The target was an immunity protein 63 domain-containing protein from the bacterium Thalassospira, possibly one domain of a longer chain. Immunity proteins typically protect bacteria from toxins made by their own kind.

Target sequence: MNDLEERIKECYARLNKRLSGKSGKFPFEFFIRDDAGYYHIEYNDSGKISFVGTDRGRDTCRYETYDVCELMYWIFKGAAFSRGQAYEFEHRHSTNDPRRIWFPKAVEEISKISPEWAERMKTEQEEILQVHPFVDDPFGVTKKDH

The binder was a minibinder of 87 residues whose contacts came from two helices, here called helix 1 and helix 2, and the loop between them.

Starting binder sequence: MEETEEEREERERLIKELEEYIKELEELIKEQRKLYKRLWKLIKNSGLMDAKTQRKFNKVYSEFRAVEYKILEVIYKIKIAIKKLEK

Predicted structure:
């Protein structure tokens, strides 16, 4: 009896429709590792869900939660980032830090699903920028030296 | 008004250094073109609707950015070498 897998798939389908206009096929395997650097999902009898990234048979990351909504945030944060980066790639026009374009675009994309998630993502991006500020000309190649 | 032996040896060293940087830049540009094509294929084929395609795009985009960063670094090194030759 595996109601958790069905709840995860149903949540994904509903939320993916908000982002992309279609429910889509659930793209993650349960308990089957993806050696090409993709994610799979694990869970245990206590209801703990693991979102596991692997590469060449090794874990690269492992995010754990008891909350299907938290799992959904991680999944759709990745989708929003990809859409933001694609937008930046298609509209790039300078040597400025590309995050100046794709950070706000990713927030815009995830806001189609949840305004609350958009605010959460904006806060996470601000924390990243405190540690890794924007760098528009990393080597000063556009500036004149003395 | 006369170039010293030391000055001639430095000039020759800098010219050789520039040749090496130009070769490096050519290889980086080839790699960037390869990654550019892969990014466009991922965007065109799926529209980033599939999670596996989205994750692959993120990885290739990161590699593309890393190559862009290296290109800027090599250009910087070339600029430094040219400045030294002008002295």
């Amino acid at each position: 009896m595996n109601d958790l897998e069905e709840r995860i798939k149903e949540c994904y389908a509903r939320l993916n429709k908000r982002l992309s206009g279609k429910s889509g096929k659930f793209p993650f395997e349960f308990f089957i590792r993806d050696d090409a650097g993709y994610y799979h999902i694990e869970y245990n009898d206590s209801g703990k869900i693991s979102f596991v990234g692997t590469d060449r048979g090794r874990d690269t990351c492992r995010y754990e939660t008891y909350d299907v909504c938290e799992l959904m945030y991680w999944i759709f944060k990745g989708a929003a980032f990809s859409r933001g980066q694609a937008y930046e790639f298609e509209h790039r026009h300078s040597t400025n830090d590309p995050r100046r374009i794709w950070f706000p675009k990713a927030v815009e994309e995830i806001s189609k699903i949840s305004p609350e998630w958009a605010e959460r993502m904006k806060t996470e991006q601000e924390e990243i920028l405190q540690v890794h500020p924007f760098v528009d000309d990393p080597f000063g190649v556009t500036k004149k030296d003395h | 008004m006369e170039e010293t032996e030391e000055e001639r040896e430095e000039r020759e060293r800098l010219i050789k250094e520039l040749e090496e940087y130009i070769k490096e830049l050519e290889e980086l540009i080839k790699e960037q073109r390869k990654l550019y094509k892969r990014l466009w294929k991922l965007i065109k084929n799926s529209g980033l609707m599939d999670a596996k395609t989205q994750r692959k795009f993120n990885k290739v985009y990161s590699e593309f950015r890393a190559v862009e960063y290296k290109i800027l670094e090599v250009i910087y090194k070339i600029k430094i070498a040219i400045k030294k030759l002008e002295k």

The site on the target was mixed. Its helices offered Ser82, Gln85, Ala86, Phe89 and Glu90; its loops offered Tyr38 on one side and Pro138, Phe139 and Val141 on another. Charged residues, among them Asp34, Arg83, Arg92 and Asp97, lay between these patches. Each variant below was compared with the reference, meaning the best design up to that point. All structures were modelled, and the binding outcomes were likewise computed from predicted interfaces; nothing was measured in the laboratory.

The first variant combined p.Glu73Phe and p.Lys83Tyr, both on helix 2, and was predicted to be a looser binder of the target. The reference was kept. Binder Glu73 had rested against target Phe139, while Lys83 had only a marginal contact with target Asp145. The model could not place the variant reliably, so its new contacts are unknown, and the old ones do not explain the loss.

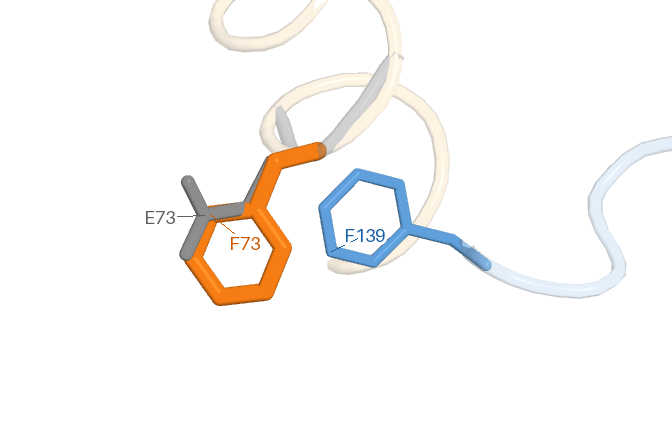
Binder mutation p.Glu73Phe laid onto the earlier design's pose, with the old side chain in gray, the new one in orange and target Phe139 in blue. Throughout, dashed lines are the polar contacts of just the one model drawn; the discussion ignores those that don't recur across predictions.

With p.Phe57Lys, a single mutation on helix 2, binding was predicted to weaken, and the reference stood. Binder Phe57 had packed against target Gln85 and Ala86. The variant's pose was too uncertain to read contacts from, but lysine has no aromatic ring, and losing that ring probably cost packing here.

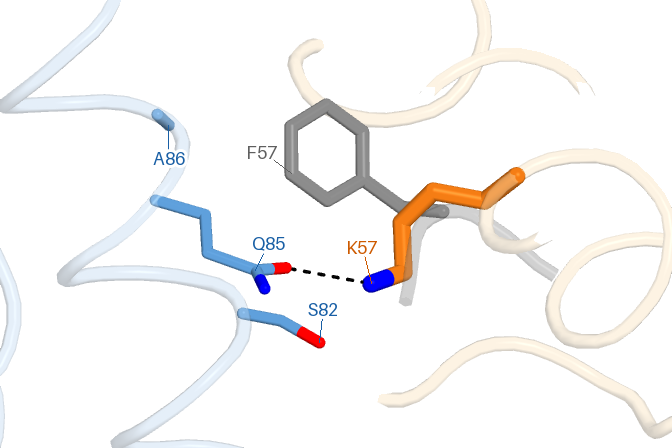
Binder mutation p.Phe57Lys beside target Ser82, Gln85 and Ala86.

The next variant carried p.Leu39Trp, p.Leu48Gln, p.Lys56Val and p.Glu73Phe, and was predicted to grip the target less firmly than the reference, which was retained. In helix 1, binder Leu39 had packed on target Phe89 and Leu48 on target Ser82. In helix 2, Glu73 had touched target Phe139, and Lys56 had no steady contact. With four mutations together and no dependable pose, the loss cannot be assigned to any one of them.

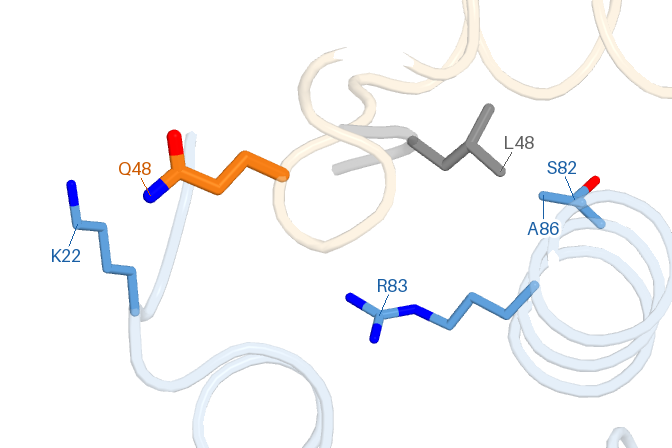
Binder mutation p.Leu48Gln laid onto the earlier design's pose, near target Lys22, Ser82, Arg83 and Ala86.

The pair p.Tyr69Phe and p.Leu72Phe was predicted to be unfavorable for binding, so neither was carried forward. Both positions lie on helix 2, where the original side chains had packed on target Pro138 and Phe139. Both replacements were still hydrophobic, and no reliable pose emerged, so the contacts leave this result unexplained.

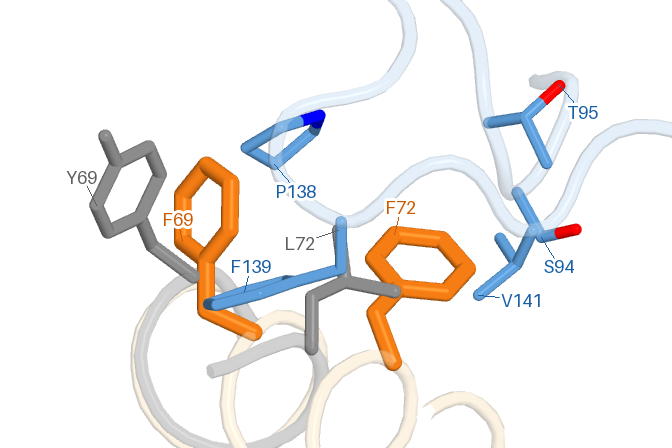
Binder mutations p.Leu72Phe and p.Tyr69Phe near target Ser94, Thr95, Pro138, Phe139 and Val141.

For the binder carrying p.Leu48Asn and p.Tyr61His, association with the target was predicted to be disfavored relative to the reference, which remained in place. Binder Leu48 had packed on target Ser82. Tyr61, on helix 2, had packed on target Gln85 and Trp102 and hydrogen-bonded to Glu88. Histidine is smaller than tyrosine and may have filled that space less well, but the two mutations were not separated and the new pose was unclear.

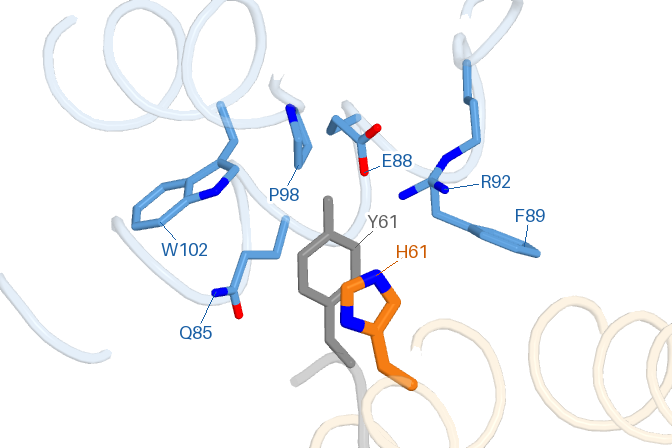
Binder mutation p.Tyr61His among target Gln85, Glu88, Phe89, Arg92, Pro98 and Trp102.

Together, p.Arg55Glu and p.Glu73Lys, both on helix 2, gave a predicted binder equivalent to the reference, and the reference was not changed. Binder Arg55 had packed on target Tyr38; Glu55 packed on both Tyr38 and Tyr39. Lys73 kept the contact with target Phe139 that Glu73 had made. Each contact was preserved despite a reversal of charge, which suggests that charge mattered little at these two positions.

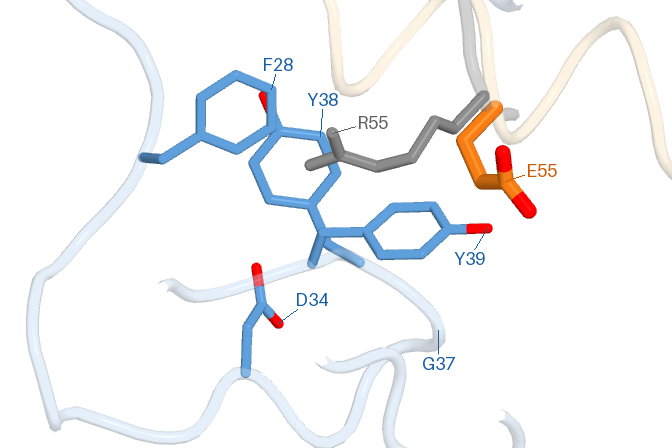
Binder mutation p.Arg55Glu near target Phe28, Asp34, Gly37, Tyr38 and Tyr39.

With p.Glu73Trp alone, binding was predicted to hold steady, and the reference stayed as it was. Tryptophan packed on target Phe139, just as glutamate had. The larger aromatic surface brought no predicted gain, perhaps because it reached no additional target residue.

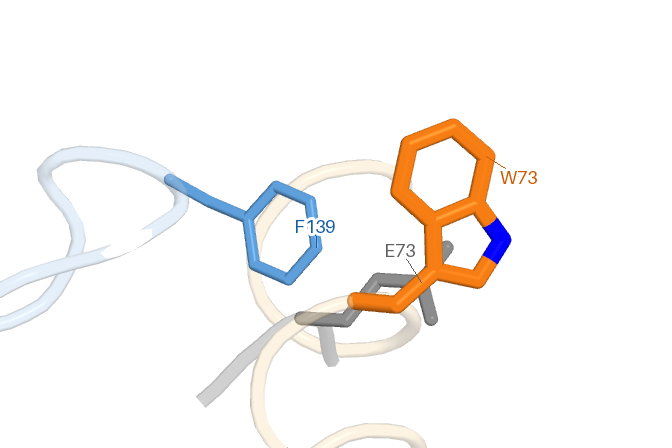
Binder mutation p.Glu73Trp beside target Phe139.

A variant with p.Asp50Tyr, p.Lys52Tyr, p.Phe57Glu and p.Arg65His was predicted to grip the target less firmly than the reference, and none of its mutations was kept. Binder Asp50, in the loop, and Lys52, on helix 2, had made only marginal contacts with target Pro27 and Asp34. Phe57 had packed on target Gln85 and Ala86, and Arg65 on Pro98, although Arg65 also lay near the like charge of target Arg92. Removing the aromatic ring at position 57 may have contributed, but the pose was unresolved and the four mutations cannot be told apart.

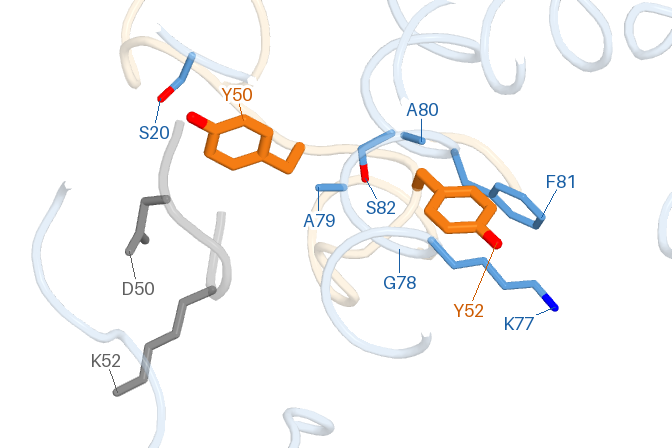
Binder mutations p.Asp50Tyr and p.Lys52Tyr laid onto the earlier design's pose, near target Ser20, Lys77, Gly78, Ala79, Ala80, Phe81 and Ser82.

The single mutation p.Phe57Met was predicted to be unfavorable for binding, and phenylalanine was retained. Methionine is hydrophobic too, so greasiness alone was evidently not enough beside target Gln85 and Ala86. The likely missing element was again the aromatic ring, though the variant's own contacts could not be read with confidence.

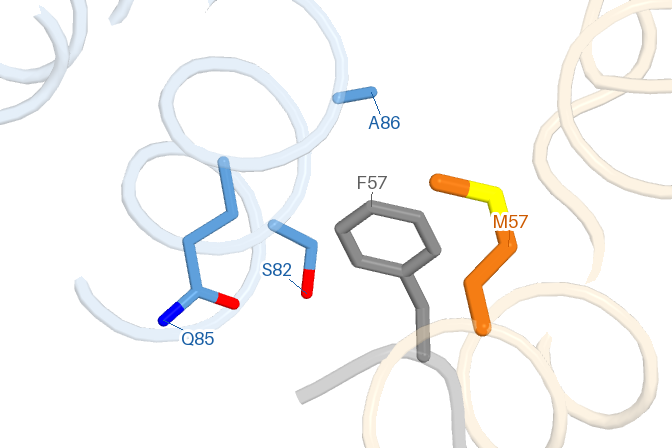
Binder mutation p.Phe57Met beside target Ser82, Gln85 and Ala86.

For the binder carrying p.Leu48Glu and p.Lys79Arg, association with the target was predicted to be favored over the reference, and both mutations were carried forward. Lys79, on helix 2, had hydrogen-bonded to the backbone of target Val141. Arg79 did so to the backbones of Gly140 and Val141 and also packed on Val141, despite lying near the like charge of Lys144. Glu48 exchanged packing on target Ser82 for marginal contact with Ser20 and Lys22. Elsewhere, binder Arg55 gained a salt bridge with target Asp34, while Met49 lost its packing on Ser20. Arginine's larger polar head may have helped, but the pair was not separated.

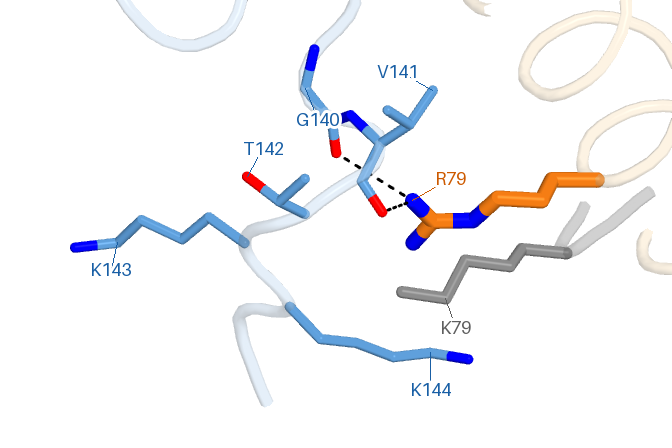
Binder mutation p.Lys79Arg near target Gly140, Val141, Thr142, Lys143 and Lys144.

On this new reference, p.Leu72Arg gave a predicted binder equivalent to it, so leucine stayed. Binder Leu72 had packed on target Pro138 and Phe139. Arg72 gave up Phe139 but kept Pro138, added packing on Thr95, and hydrogen-bonded to the backbones of Thr95 and Asp136. New polar contacts probably offset the lost hydrophobic one.

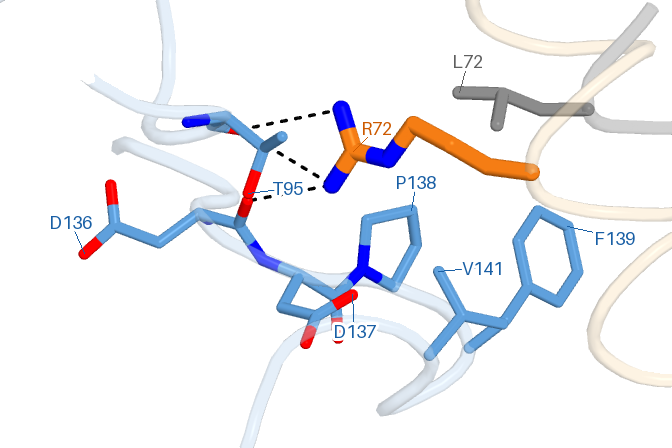
Binder mutation p.Leu72Arg near target Thr95, Asp136, Asp137, Pro138, Phe139 and Val141.

With p.Leu39Ile, p.Tyr61Arg, p.Tyr69Glu and p.Leu72Tyr combined, binding was predicted to weaken greatly, and the reference was kept. The original residues had packed on target Phe89 (Leu39), Gln85 (Tyr61), and Pro138 and Phe139 (Tyr69 and Leu72), and Tyr61 had also hydrogen-bonded to Glu88. Placing charge at two aromatic positions is a plausible cause, but the pose was unreliable and no single mutation can be blamed.

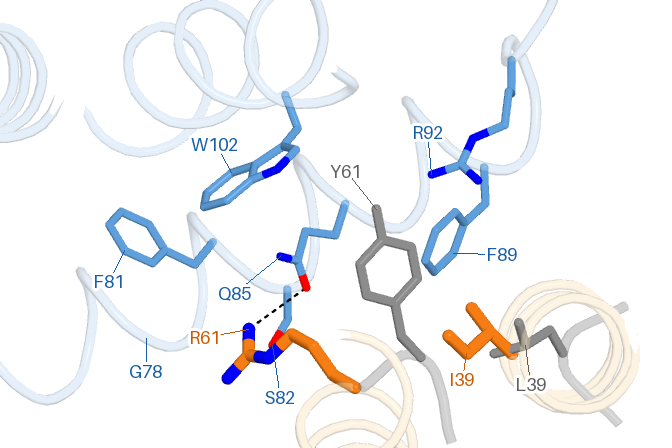
Binder mutations p.Tyr61Arg and p.Leu39Ile near target Gly78, Phe81, Ser82, Gln85, Phe89, Arg92 and Trp102.

The single mutation p.Asn58Thr, on helix 2, was predicted to make the binder grip the target more firmly than the reference, and it was carried forward. Binder Asn58 had hydrogen-bonded to target Ser82; Thr58 did so to both Ser82 and Gln85. Nearby, the backbone of binder Gln54 gained a hydrogen bond to Ser82, and Tyr61 gained packing on Phe89. A small polar side chain seems to have suited this polar spot.

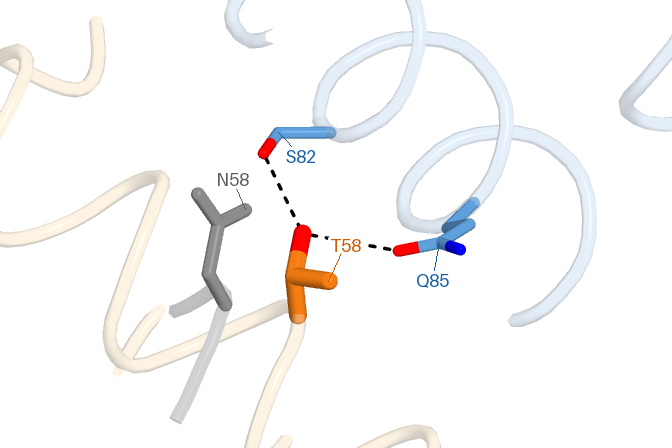
Binder mutation p.Asn58Thr beside target Ser82 and Gln85.

The pair p.Thr58Glu and p.Arg79Asp was predicted to be unfavorable for binding, and the reference was unchanged. Glu58 kept the hydrogen bond to target Ser82 but lost the one to Gln85. Asp79 made no steady contact, so the links to target Gly140 and Val141 disappeared. Binder Tyr61 also lost its packing on Phe89, and Leu72 its packing on Val141. Aspartate is much shorter than arginine and may simply not have reached, although the share of each mutation is unknown.

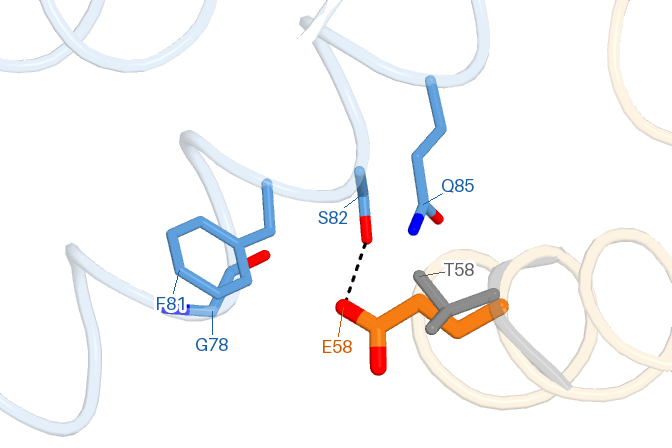
Binder mutation p.Thr58Glu near target Gly78, Phe81, Ser82 and Gln85.

For the binder carrying p.Glu48Met, p.Lys52Ile, p.Gln54Asn and p.Glu73Val, association with the target was predicted to be disfavored relative to the reference, which was retained. Glu48 had formed a salt bridge with target Arg83; Met48 packed on Ser82, Arg83 and Ala86, with a backbone hydrogen bond to Arg83. Ile52 had no steady contact, and Val73 still packed on Phe139. Asn54 kept Ser82 but lost target Ala79, perhaps because it is shorter than glutamine. Binder Tyr69 also lost Pro138. Which change mattered most remains open.

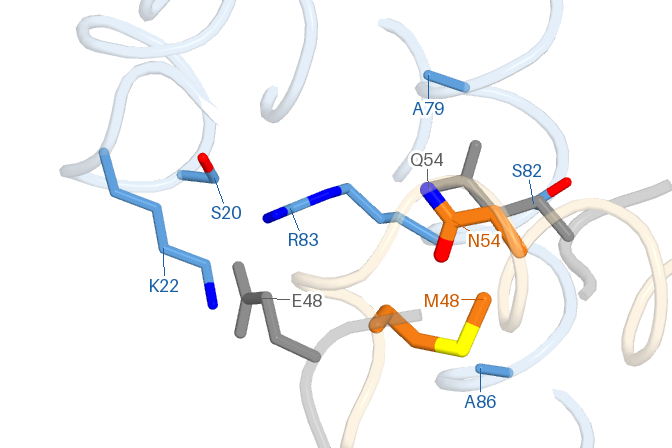
Binder mutations p.Gln54Asn and p.Glu48Met near target Ser20, Lys22, Ala79, Ser82, Arg83 and Ala86.

Combining p.Glu12Lys, p.Met49Gln, p.Arg55His and p.Phe64Leu gave a predicted tighter binder of the target, and all four became part of the reference. Lys12, on helix 1, touched nothing on the target, as before. In the loop, Gln49 replaced a marginal contact with hydrogen bonding to and packing on target Arg83. His55 hydrogen-bonded to the backbone of Gly37 and packed on Tyr38 and Tyr39, where Arg55 had packed on Tyr38 alone. Leu64 kept Phe89 but lost Arg92. Binder Tyr36 gained a hydrogen bond to Arg92, while Thr58 lost Ser82 and Tyr61 lost Phe89. The new polar contacts may account for the gain, though the mutations were not tested apart.

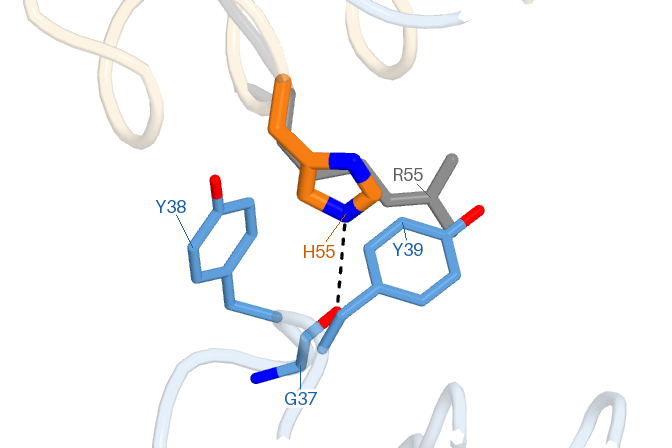
Binder mutation p.Arg55His near target Gly37, Tyr38 and Tyr39.

With p.Tyr36Glu and p.Glu48Leu, both on helix 1, binding was predicted to hold steady, and neither mutation was adopted. Glu36 still packed on target Phe89 but lost the hydrogen bond to Arg92. Leu48 made only marginal contact with Ser82 and Ala86, where Glu48 had made none that was steady. The small changes in contact fit a small effect.

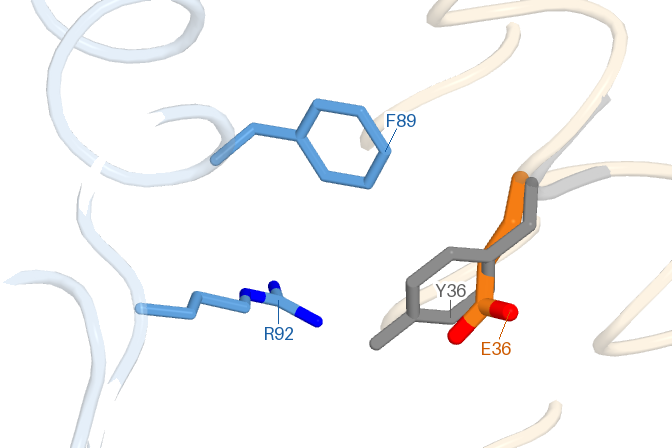
Binder mutation p.Tyr36Glu beside target Phe89 and Arg92.

The best design overall was therefore the reference carrying Lys12, Glu48, Gln49, His55, Thr58, Leu64 and Arg79. It was predicted to bind far better than the starting design, with a confidently modelled interface.

Final binder sequence: MEETEEEREERKRLIKELEEYIKELEELIKEQRKLYKRLWKLIKNSGEQDAKTQHKFTKVYSELRAVEYKILEVIYKIRIAIKKLEK

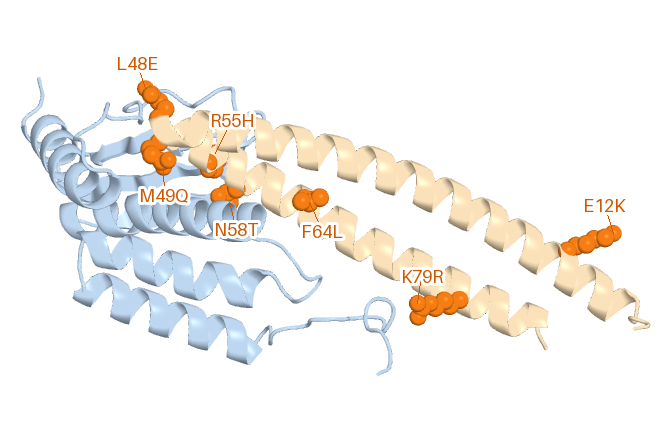
The whole final complex, with the target in pale blue, the binder in pale orange, and side chains that differ from the start as orange spheres.

What, then, did the predictions favor in a binder for this target? At the center, they favored an aromatic ring at position 57 against target Gln85 and Ala86: lysine and methionine each weakened predicted binding on their own. Beside it, position 58 favored a small polar residue, with threonine better than asparagine. At position 79, a long, positively charged side chain that could reach the backbones of target Gly140 and Val141 appeared in the better designs, whereas aspartate lost that contact in a weaker pair.

Around this core, the predictions supported keeping Leu39 against target Phe89, Tyr61 near Gln85, Glu88 and Trp102, and Tyr69 against Pro138 and Phe139. Every replacement tried at these three positions belonged to a weaker combination, so the advice is cautious. Position 72 accepted leucine or arginine equally; phenylalanine and tyrosine appeared there only in weaker groups. Position 55 accommodated varied polar side chains near Tyr38, and histidine belonged to an improved set, as did glutamine at position 49 facing Arg83.

Position 73 was forgiving: tryptophan alone matched glutamate, so extra bulk against Phe139 earned nothing. Position 48 also tolerated change, since leucine and glutamate both occurred in designs of equal predicted strength. The main things to avoid were losing the ring at position 57, shortening the reach at position 79, and replacing several packing residues at once.